Designing an antibody Fv against an Arsenophonus secretion chaperone

A phenylalanine sits on one helix of this binding site, its aromatic ring among isoleucines, threonines and charged side chains. It belongs to our target, a YscG-family secretion system chaperone from Arsenophonus. All structures and binding effects discussed here are computed, and none is measured.

The target sequence: MMAMQIEKLLIELAIIAVEKAYLTEANDIYCWLKQLDKKYLESALLIKILIFLRQEQYQTILELAQHHQQLNLMPFFILSAHQLGLAKQESDFFTKLTINKNEHADLINLTTSLIEITQNN

The starting Fv: VH: EVQLQQSGAELVKPGASVKISCKASGYTSTKYLMNWVKQSRGKSLEWIGYIYAGSGDTNYNQRFKGKATLTVDKSSSTAYIQLNSLTSEDSAVYYCARTLSPPLPQMRYWGQGTSVTVSS VL: DIVMTQTTSSLSASLGDRVTISCRASQDINNHLNWYQQKPDGTVKLLLYYTSILRSGVPSRFSGSGSGTDYSLTISNLEPEDIATYYCQQFYSSPLTFGGGTKLEIK

Computed backbone of the complex, before any changes:
């Protein structure tokens, strides 16, 4: 029998916890995933970013960008720079996606959608 | 649903000035670019310039410097274009068109257009 | 200024056809190209951005391709609502410039 993927279930639970404002619980899962294996680092960072987004802590998200430049995180760094009015940082992060726009079309589209949602609400 | 509502058609004499408004509804941010685009009858679209709503900073097509002045009133969410020293060459439909942010330069939302007719 | 050329100014096609609209830039624009649709009533809408990225809500029968100086918009399975003029627009450098437009009519 294939081993149950407890780590995948914990990631899904953390996302639900953020949605329902159970931020302490989401943070506990972040801490646990961070310690497990380097392959979960990006997922753990995403959970932490979602917590900060829920709390509108955009500057805190940008501080993560100083040490974490994974392309999958760029939409959230771009959004955070946008919300803080940091136009140069916003453009610099966006350039990392557009250099290979065919490979990163989904991330460009996600970025556009995130900014549109925040402007239309 | 972002909506851009432009002021009504203008019939003006050569040498006059006209000011067209573009009022935005359905959003609260000032972190966007408002573009203005000219379309003469049966012709293509010409970019006039944009204004960044947050700072009032402008970027003009060199062809329209001195002809067009872009402004924004943040309190009313209204952008304006003023066209000076009108000639028959200025007869056109003028559109406002909003970009989401400086690095996303696609004109995502468009006003309905304002017809300007300069009488000969 | 970067000149955008749409050689075909008018195109006639039947419902259900596949149509390709060409756009050529006077210099390499590195995929910095958008496509707009202008309906007969004057309404303008963004269809695609960065050459090939479909705006949310635009039907998947619209697609874009190209690189360097040569770009195209493809519309498959033409519908009556596709009667419009289509403009390409570069955003590689200021001033932003549009192609001359290609008017699509359905028989």
């Amino acid at each position: 029998m294939m081993a149950m993927q407890i780590e995948k279930l914990l990631i899904e639970l953390a996302i639900i916890a953020v949605e329902k404002a159970y931020l302490t619980e989401a943070n506990d899962i972040y801490c646990w995933l961070k310690q497990l294996d380097k392959k979960y680092l990006e997922s753990a960072l995403l959970i932490k970013i979602l917590i900060f987004l829920r709390q509108e802590q955009y500057q805190t998200i940008l501080e993560l960008a100083q040490h974490h430049q994974q392309l999958n995180l760029m939409p959230f760094f771009i959004l955070s720079a946008h919300q803080l009015g940091l136009a140069k940082q916003e453009s610099d992060f966006f350039t990392k996606l557009t250099i290979n726009k065919n490979e990163h079309a989904d991330l460009i589209n996600l970025t556009t959608s995130l900014i549109e949602i925040t402007q239309n609400n | 649903e972002v909506q851009l509502q432009q002021s009504g058609a203008e019939l003006v004499k050569p040498g006059a000035s006209v000011k067209i408004s573009c009022k935005a509804s359905g959003y609260t941010s000032t972190k966007y670019l408002m573009n203005w685009v000219k379309q003469s009858r049966g012709k293509s679209l010409e970019w006039i310039g944009y204004i960044y709503a947050g700072s009032g900073d402008t970027n003009y097509n060199q062809r329209f410097k001195g002809k067009a002045t872009l402004t924004v009133d943040k309190s009313s969410s209204t952008a304006y274009i003023q066209l000076n020293s009108l000639t028959s060459e200025d007869s056109a439909v003028y559109y406002c068109a909003r970009t989401l942010s400086p690095p996303l330069p696609q004109m995502r939302y468009w006003g309905q257009g304002t017809s300007v007719t300069v009488s000969s | 200024d970067i000149v955008m050329t749409q050689t075909t100014s008018s195109l006639s096609a039947s419902l259900g056809d596949r149509v390709t609209i060409s756009c050529r830039a006077s210099q390499d624009i590195n995929n910095h190209l958008n496509w707009y649709q202008q309906k007969p009533d004057g309404t303008v809408k963004l269809l695609l951005y960065y050459t090939s990225i479909l705006r949310s809500g635009v039907p998947s029968r619209f697609s874009g391709s190209g690189s360097g100086t040569d770009y195209s918009l493809t519309i498959s399975n033409l519908e009556p609502e596709d009667i419009a003029t289509y403009y390409c627009q570069q955003f590689y450098s200021s001033p932003l410039t549009f192609g001359g437009g290609t008017k699509l009519e359905i028989k």

Binder residues always carry VH or VL, and residues without a chain label belong to the target. Numbering is sequential along each chain and follows no antibody scheme. Each candidate is built on and compared with the reference, the best design so far, which at first is the starting Fv.

The first candidate is VH p.Ser29Leu + VH p.Arg108Pro + VL p.Leu54Ala. VH Arg108, in CDR-H3, forms a salt bridge with Glu116, while VH Ser29 grazes Gln119 and VL Leu54 grazes Asn109. This variant is predicted to bind worse. It has no reliable placement on the target. Proline may distort the loop, but the three substitutions cannot be judged separately.

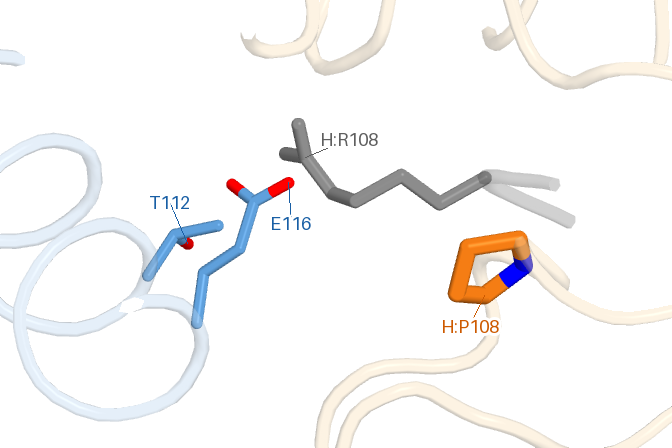
VH p.Arg108Pro beside Thr112 and Glu116, with the old side chain gray, the new one orange and target residues blue. Each close-up shows one of several predicted models, with close polar atoms joined by dashes; only those that persist from model to model count as bonds in the text.

Next, VL p.Tyr50Ile replaces a CDR-L2 ring that rests against Phe94, Thr98 and Lys101. Its computed affinity comes out about even with the reference, which is kept. Isoleucine still reaches Phe94 and Lys101, although VH Lys31 loses a backbone hydrogen bond to Gln119. A branched hydrophobic side chain can apparently do much of the ring's work.

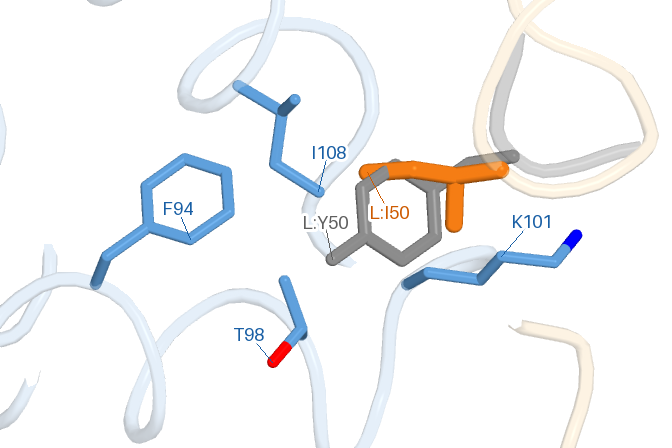
VL p.Tyr50Ile with Phe94, Thr98, Lys101 and Ile108.

Now consider VH p.Thr28Val + VH p.Leu100Phe + VL p.Tyr50Ile. Besides the tyrosine just discussed, this alters VH Thr28, which brushes Gln119, and VH Leu100 of CDR-H3, which lies against Glu116 and makes a backbone hydrogen bond to Gln119. In the model, the combination renders the binder less sticky. No trustworthy complex emerges. Since the VL substitution is tolerated alone, suspicion falls on the VH pair or on the combination.

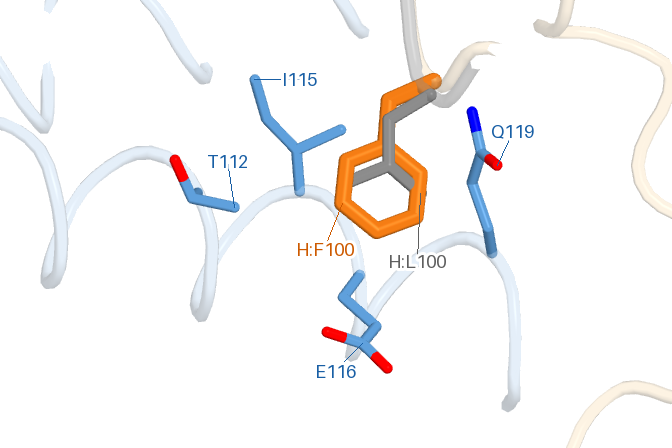
VH p.Leu100Phe with Thr112, Ile115, Glu116 and Gln119.

In VH p.Arg98Trp + VH p.Pro103Phe + VL p.Tyr49Asp, the original arginine hydrogen bonds to Gln119, the proline nestles against Glu90, Ser91 and Phe94, and the framework tyrosine hydrogen bonds to Asn109. The predicted interface is weaker. Its geometry is too uncertain to read, though lost hydrogen bonds and added bulk in CDR-H3 are both plausible causes.

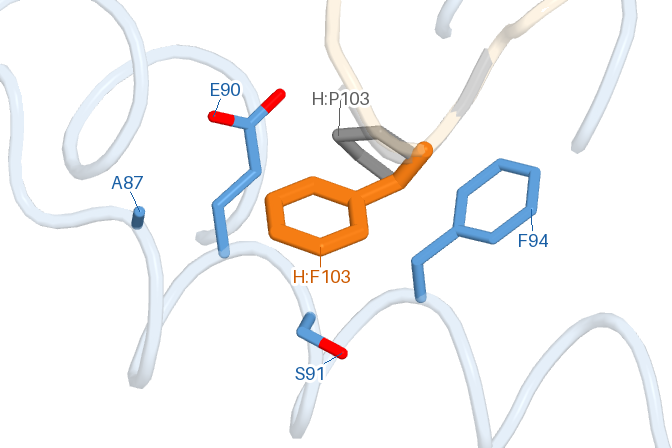
VH p.Pro103Phe with Ala87, Glu90, Ser91 and Phe94.

The candidate VH p.Arg98Lys + VL p.Tyr50Arg + VL p.Leu54Gly changes that same partner of Gln119, the ring beside Phe94 and Lys101, and the leucine near Asn109. Its expected affinity falls behind the reference. The model settles on no dependable arrangement. A positive charge near Lys101 could be unfavorable, but this candidate does not isolate it.

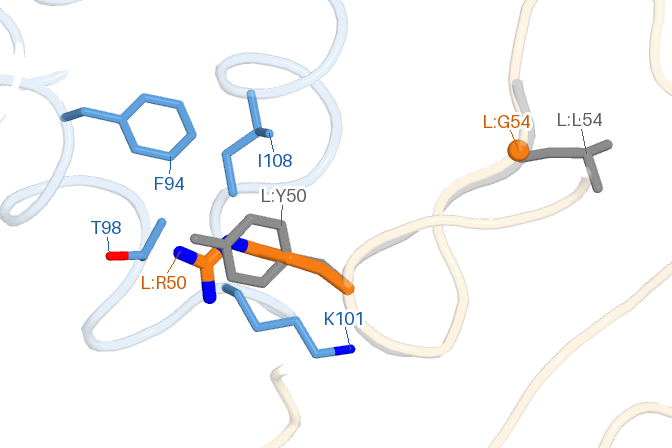
VL p.Tyr50Arg + VL p.Leu54Gly, laid onto the earlier design's pose, with Phe94, Thr98, Lys101 and Ile108.

With VH p.Arg108Met we return to the arginine that pairs with Glu116. The substitution makes the modelled binder stickier, and this candidate becomes the reference. Methionine lies against Thr112, and VL Arg55 now forms a salt bridge with Glu116. The likely benefit is that the interface gains nonpolar packing while the glutamate still has a positive partner. Removing a salt bridge need not be costly when a neighbor can take over.

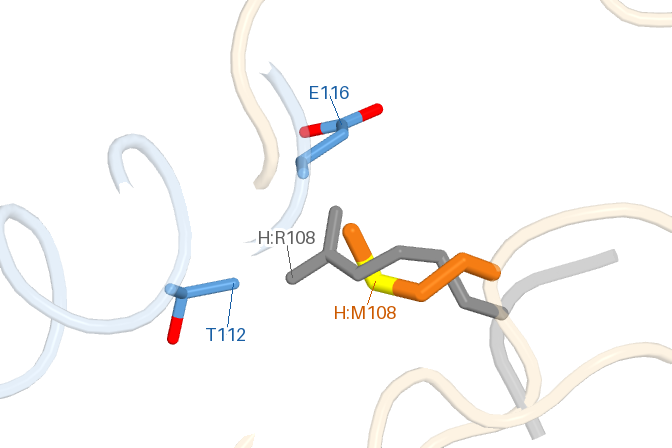
VH p.Arg108Met with Thr112 and Glu116.

VH p.Leu100Pro replaces a leucine that now contacts Thr112, Ile115 and Glu116, with its backbone bonded to Gln119. This variant is predicted to bind far worse. It cannot be docked with confidence. Proline lacks a backbone amide hydrogen and restricts the chain's shape, so it may disrupt both the hydrogen bond and the packing.

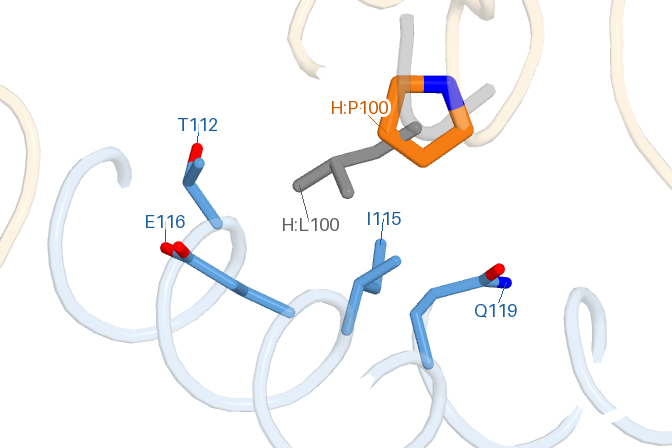
VH p.Leu100Pro with Thr112, Ile115, Glu116 and Gln119.

Further along CDR-H3, VH p.Pro105Lys changes a residue with no persistent target contact. Its computed affinity comes out ahead, making it the new reference. The lysine makes no lasting contact either. Elsewhere, VH Tyr27 meets Gln119, VH Leu104 meets Ile108 and VL Asn31 hydrogen bonds to Asn102, while VH Ser29 and VH Lys31 give up contacts. Removing the proline may let the loops settle differently, an indirect effect.

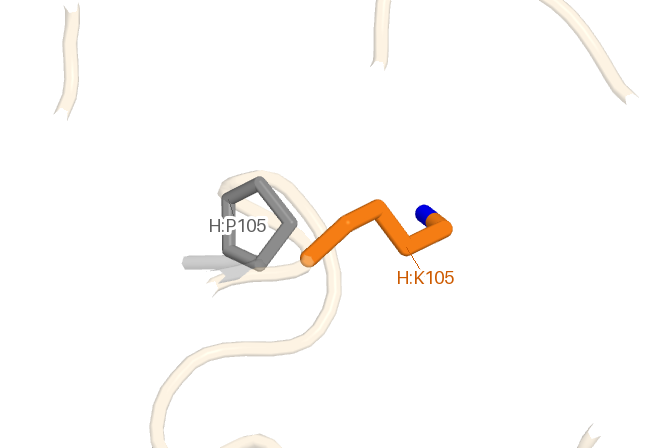
VH p.Pro105Lys, with no target residue near enough to draw.

VH p.Ser101Tyr alters a CDR-H3 serine that only skims Ile115 in the reference, though it hydrogen bonds to Glu90 in the starting Fv. The calculation makes this binder far less sticky. No credible bound structure results. A reasonable inference is that the space suits a small side chain and cannot house a ring.

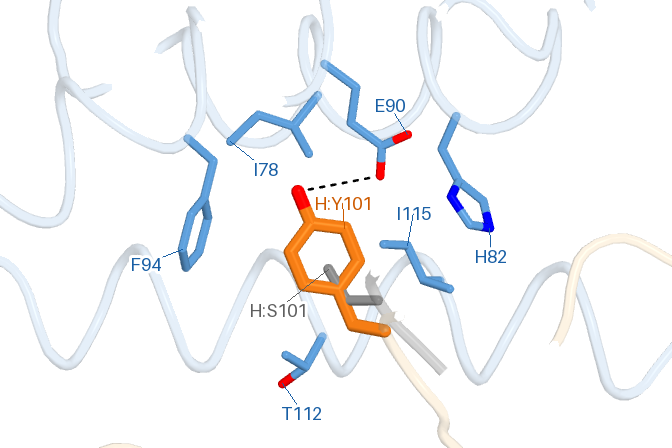
VH p.Ser101Tyr with Ile78, His82, Glu90, Phe94, Thr112 and Ile115.

Next comes VH p.Tyr27Arg + VH p.Gly54Leu + VH p.Asp57Glu. The CDR-H1 tyrosine hydrogen bonds to Gln119 and leans on it and Asn120, while the two CDR-H2 residues have no stable contacts. Predicted binding improves, and all three substitutions enter the reference. VH Arg27 reaches Asn121 and VH Leu54 grazes Gly85, while VH Glu57 stays unengaged. Backbone hydrogen bonds link VH Val2 to Asn120 and VH Leu100 to Gln119, and VH Tyr52 meets Ala87. These gains perhaps outweigh contacts lost by VH Leu104, VL Tyr49 and VL Tyr50, but no single substitution can take the credit.

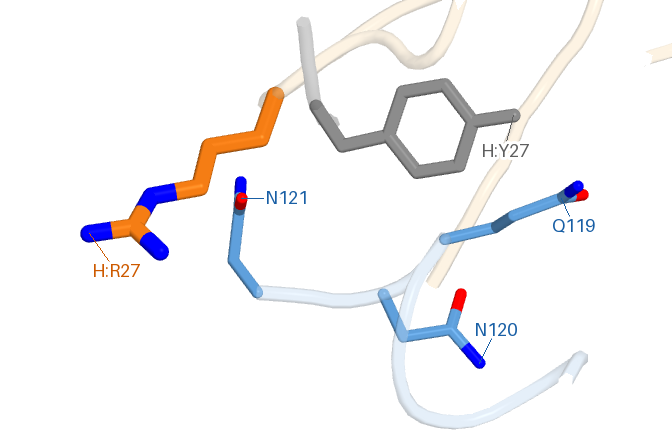
VH p.Tyr27Arg with Gln119, Asn120 and Asn121.

VL p.Tyr50Asn revisits the CDR-L2 ring, which now sits against Phe94, Thr98 and Ile108. The modelled affinity comes out behind the reference. Asparagine only brushes Thr98, Lys101 and Ile108, and CDR-H3 loses some packing with Ile115 and Ala87. Given that isoleucine is tolerated in the starting Fv, asparagine is probably too small and polar for this patch.

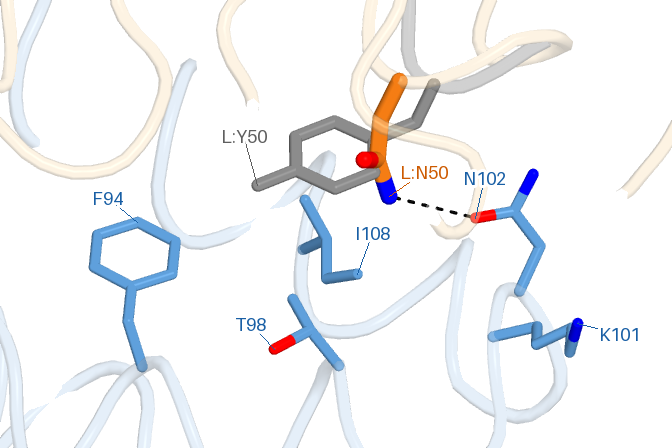
VL p.Tyr50Asn with Phe94, Thr98, Lys101, Asn102 and Ile108.

In CDR-L3, VL p.Phe91Tyr adds a hydroxyl to a ring with no regular target contact. It leaves the binder about as sticky in the prediction, and is not carried forward. The tyrosine is likewise unengaged. VH Leu100 gains contact with Thr112 and VL Asn30 bonds to the backbone of Thr98, while VH Tyr109 and VL Tyr50 lose packing. These shifts may roughly cancel.

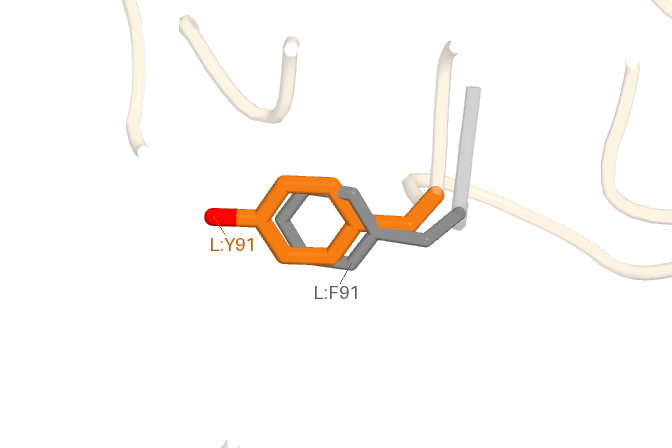
VL p.Phe91Tyr, with no target residue close enough to show.

Take VH p.Thr99Ser + VL p.Asn30Ser + VL p.His32Pro. Of the old residues, only VL Asn30 in CDR-L1 keeps any contact, lightly touching Thr98 and Lys101. The variant is predicted to bind better and becomes the reference. VL Ser30 just reaches Lys101, the other two remain uninvolved, and VH Arg27 and VH Ser101 lose some packing. The contacts do not explain this gain.

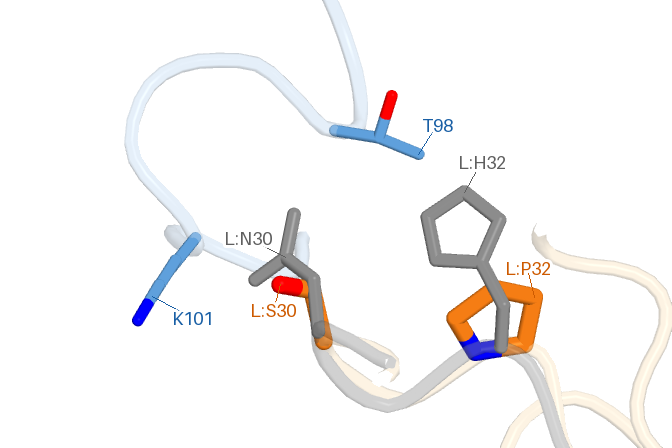
VL p.Asn30Ser + VL p.His32Pro with Thr98 and Lys101.

In VH p.Leu54Phe + VL p.Asp28Glu + VL p.Tyr49Trp, the original leucine covers Gly85, the aspartate forms a salt bridge with Lys101, and the tyrosine bonds to Asn109 while resting on Thr112. Computed affinity trails the reference. VH Phe54 still covers Gly85, but VL Glu28 loses the salt bridge, and VL Trp49 contacts Ile108 and Thr112 without the hydrogen bond. VL Ile53 and VH Tyr109 also lose packing. Substitutions that look conservative may together upset precisely spaced polar contacts.

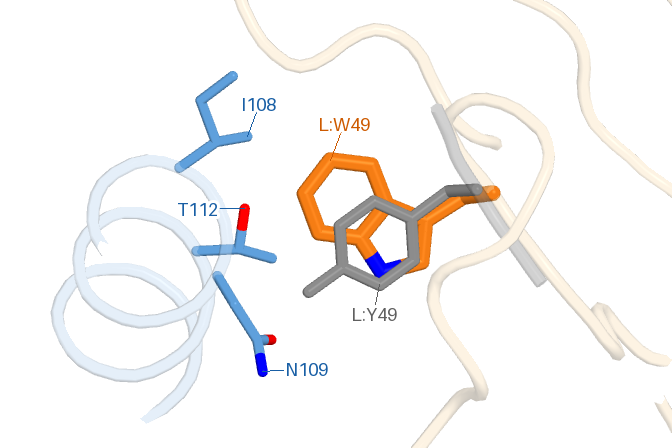
VL p.Tyr49Trp with Ile108, Asn109 and Thr112.

VH p.Leu100Tyr exchanges the leucine seated among Thr112, Ile115, Glu116 and Gln119. In the model, this renders the binder less sticky. Tyrosine keeps those neighbors and the backbone bond, and even adds a hydrogen bond to Glu116, while VH Tyr109 loses its packing there. That loss also occurs harmlessly with VL p.Phe91Tyr, so it is an incomplete explanation. Leucine may simply fit better than a ring, which agrees with the earlier candidate carrying phenylalanine here.

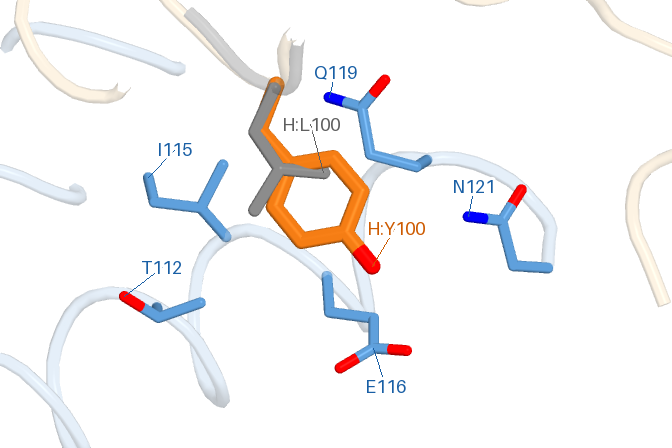
VH p.Leu100Tyr with Thr112, Ile115, Glu116, Gln119 and Asn121.

VH p.Leu104His changes the CDR-H3 leucine lying against Phe94 and Ile115. The resulting interface is expected to bind worse. Histidine retains Phe94 but loses Ile115, and VH Glu1 ends up near the like-charged Glu116. A polar ring is probably a poorer match for two hydrophobic neighbors.

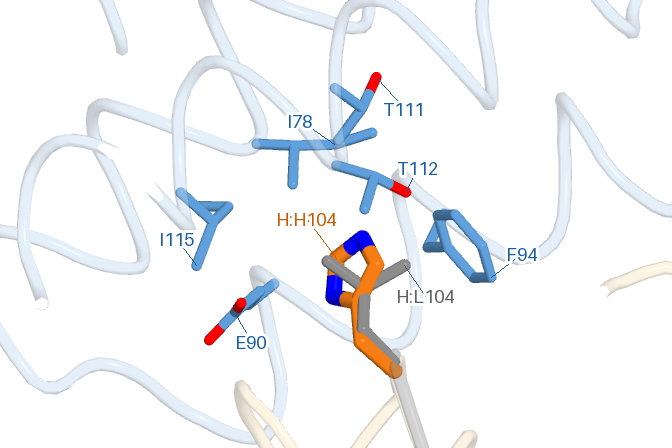
VH p.Leu104His with Ile78, Glu90, Phe94, Thr111, Thr112 and Ile115.

VL p.Asp28Asn + VL p.Tyr50Ile + VL p.Ile53Val alters the salt-bridge partner of Lys101, the ring against Phe94, Thr98 and Ile108, and an isoleucine touching Ala105, Ile108 and Asn109. Its predicted affinity comes out behind the reference. VL Asn28 holds no contact, VL Ile50 meets Phe94 and Lys101, and VL Val53 keeps only Ile108. Because VL p.Tyr50Ile alone is neutral in the starting Fv, the lost charge and the shorter valine are the likelier causes, though neither is tested alone.

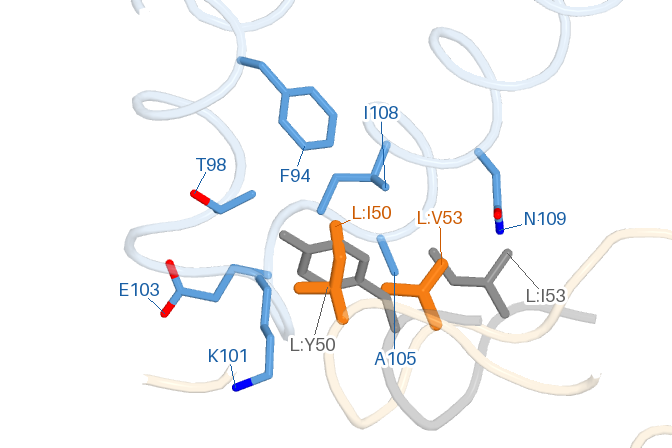
VL p.Tyr50Ile + VL p.Ile53Val with Phe94, Thr98, Lys101, Ala105, Ile108 and Asn109.

The best design overall is therefore the standing reference, VH p.Tyr27Arg + VH p.Gly54Leu + VH p.Asp57Glu + VH p.Thr99Ser + VH p.Pro105Lys + VH p.Arg108Met + VL p.Asn30Ser + VL p.His32Pro. It is predicted to bind far better than the starting Fv, and its interface is modelled with confidence.

Its sequence: VH: EVQLQQSGAELVKPGASVKISCKASGRTSTKYLMNWVKQSRGKSLEWIGYIYALSGETNYNQRFKGKATLTVDKSSSTAYIQLNSLTSEDSAVYYCARSLSPPLKQMMYWGQGTSVTVSS VL: DIVMTQTTSSLSASLGDRVTISCRASQDISNPLNWYQQKPDGTVKLLLYYTSILRSGVPSRFSGSGSGTDYSLTISNLEPEDIATYYCQQFYSSPLTFGGGTKLEIK

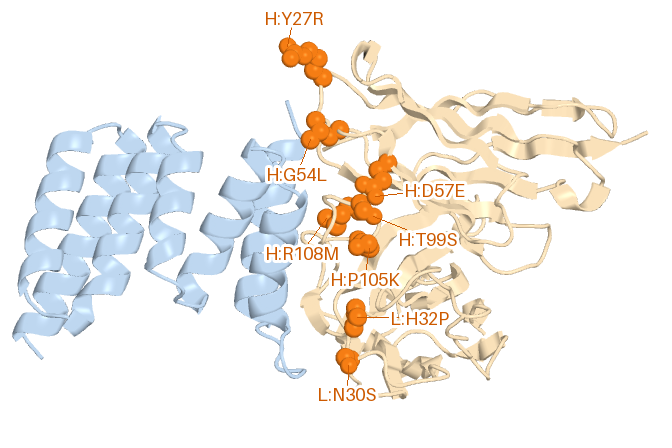
The whole final complex, with the target pale blue, the binder pale orange and side chains that differ from the start as orange spheres.

What does this target want from a binder? The predictions favor a CDR-H3 that lays moderately sized nonpolar side chains across Phe94, Thr112 and Ile115. VH Leu100 supplies packing and a backbone hydrogen bond to Gln119, VH Leu104 spans Phe94 and Ile115, and VH Pro103 also rests on Phe94. Among them, VH Ser101 offers a small polar partner to Glu90. Methionine is preferred to arginine at VH 108, with VL Arg55 pairing with Glu116, and lysine to proline at VH 105, despite its lack of direct contact.

Around this center, the predictions favor a sizeable hydrophobic side chain at VL 50. On the weaker evidence of combined substitutions, they also favor keeping VL Ile53 against Ile108, VL Asp28 opposite Lys101, and the hydrogen bonds from VL Tyr49 to Asn109 and from VH Arg98 to Gln119. They argue against proline or an aromatic ring at VH 100, bulk at VH 101, and polar replacements such as histidine at VH 104 or asparagine at VL 50.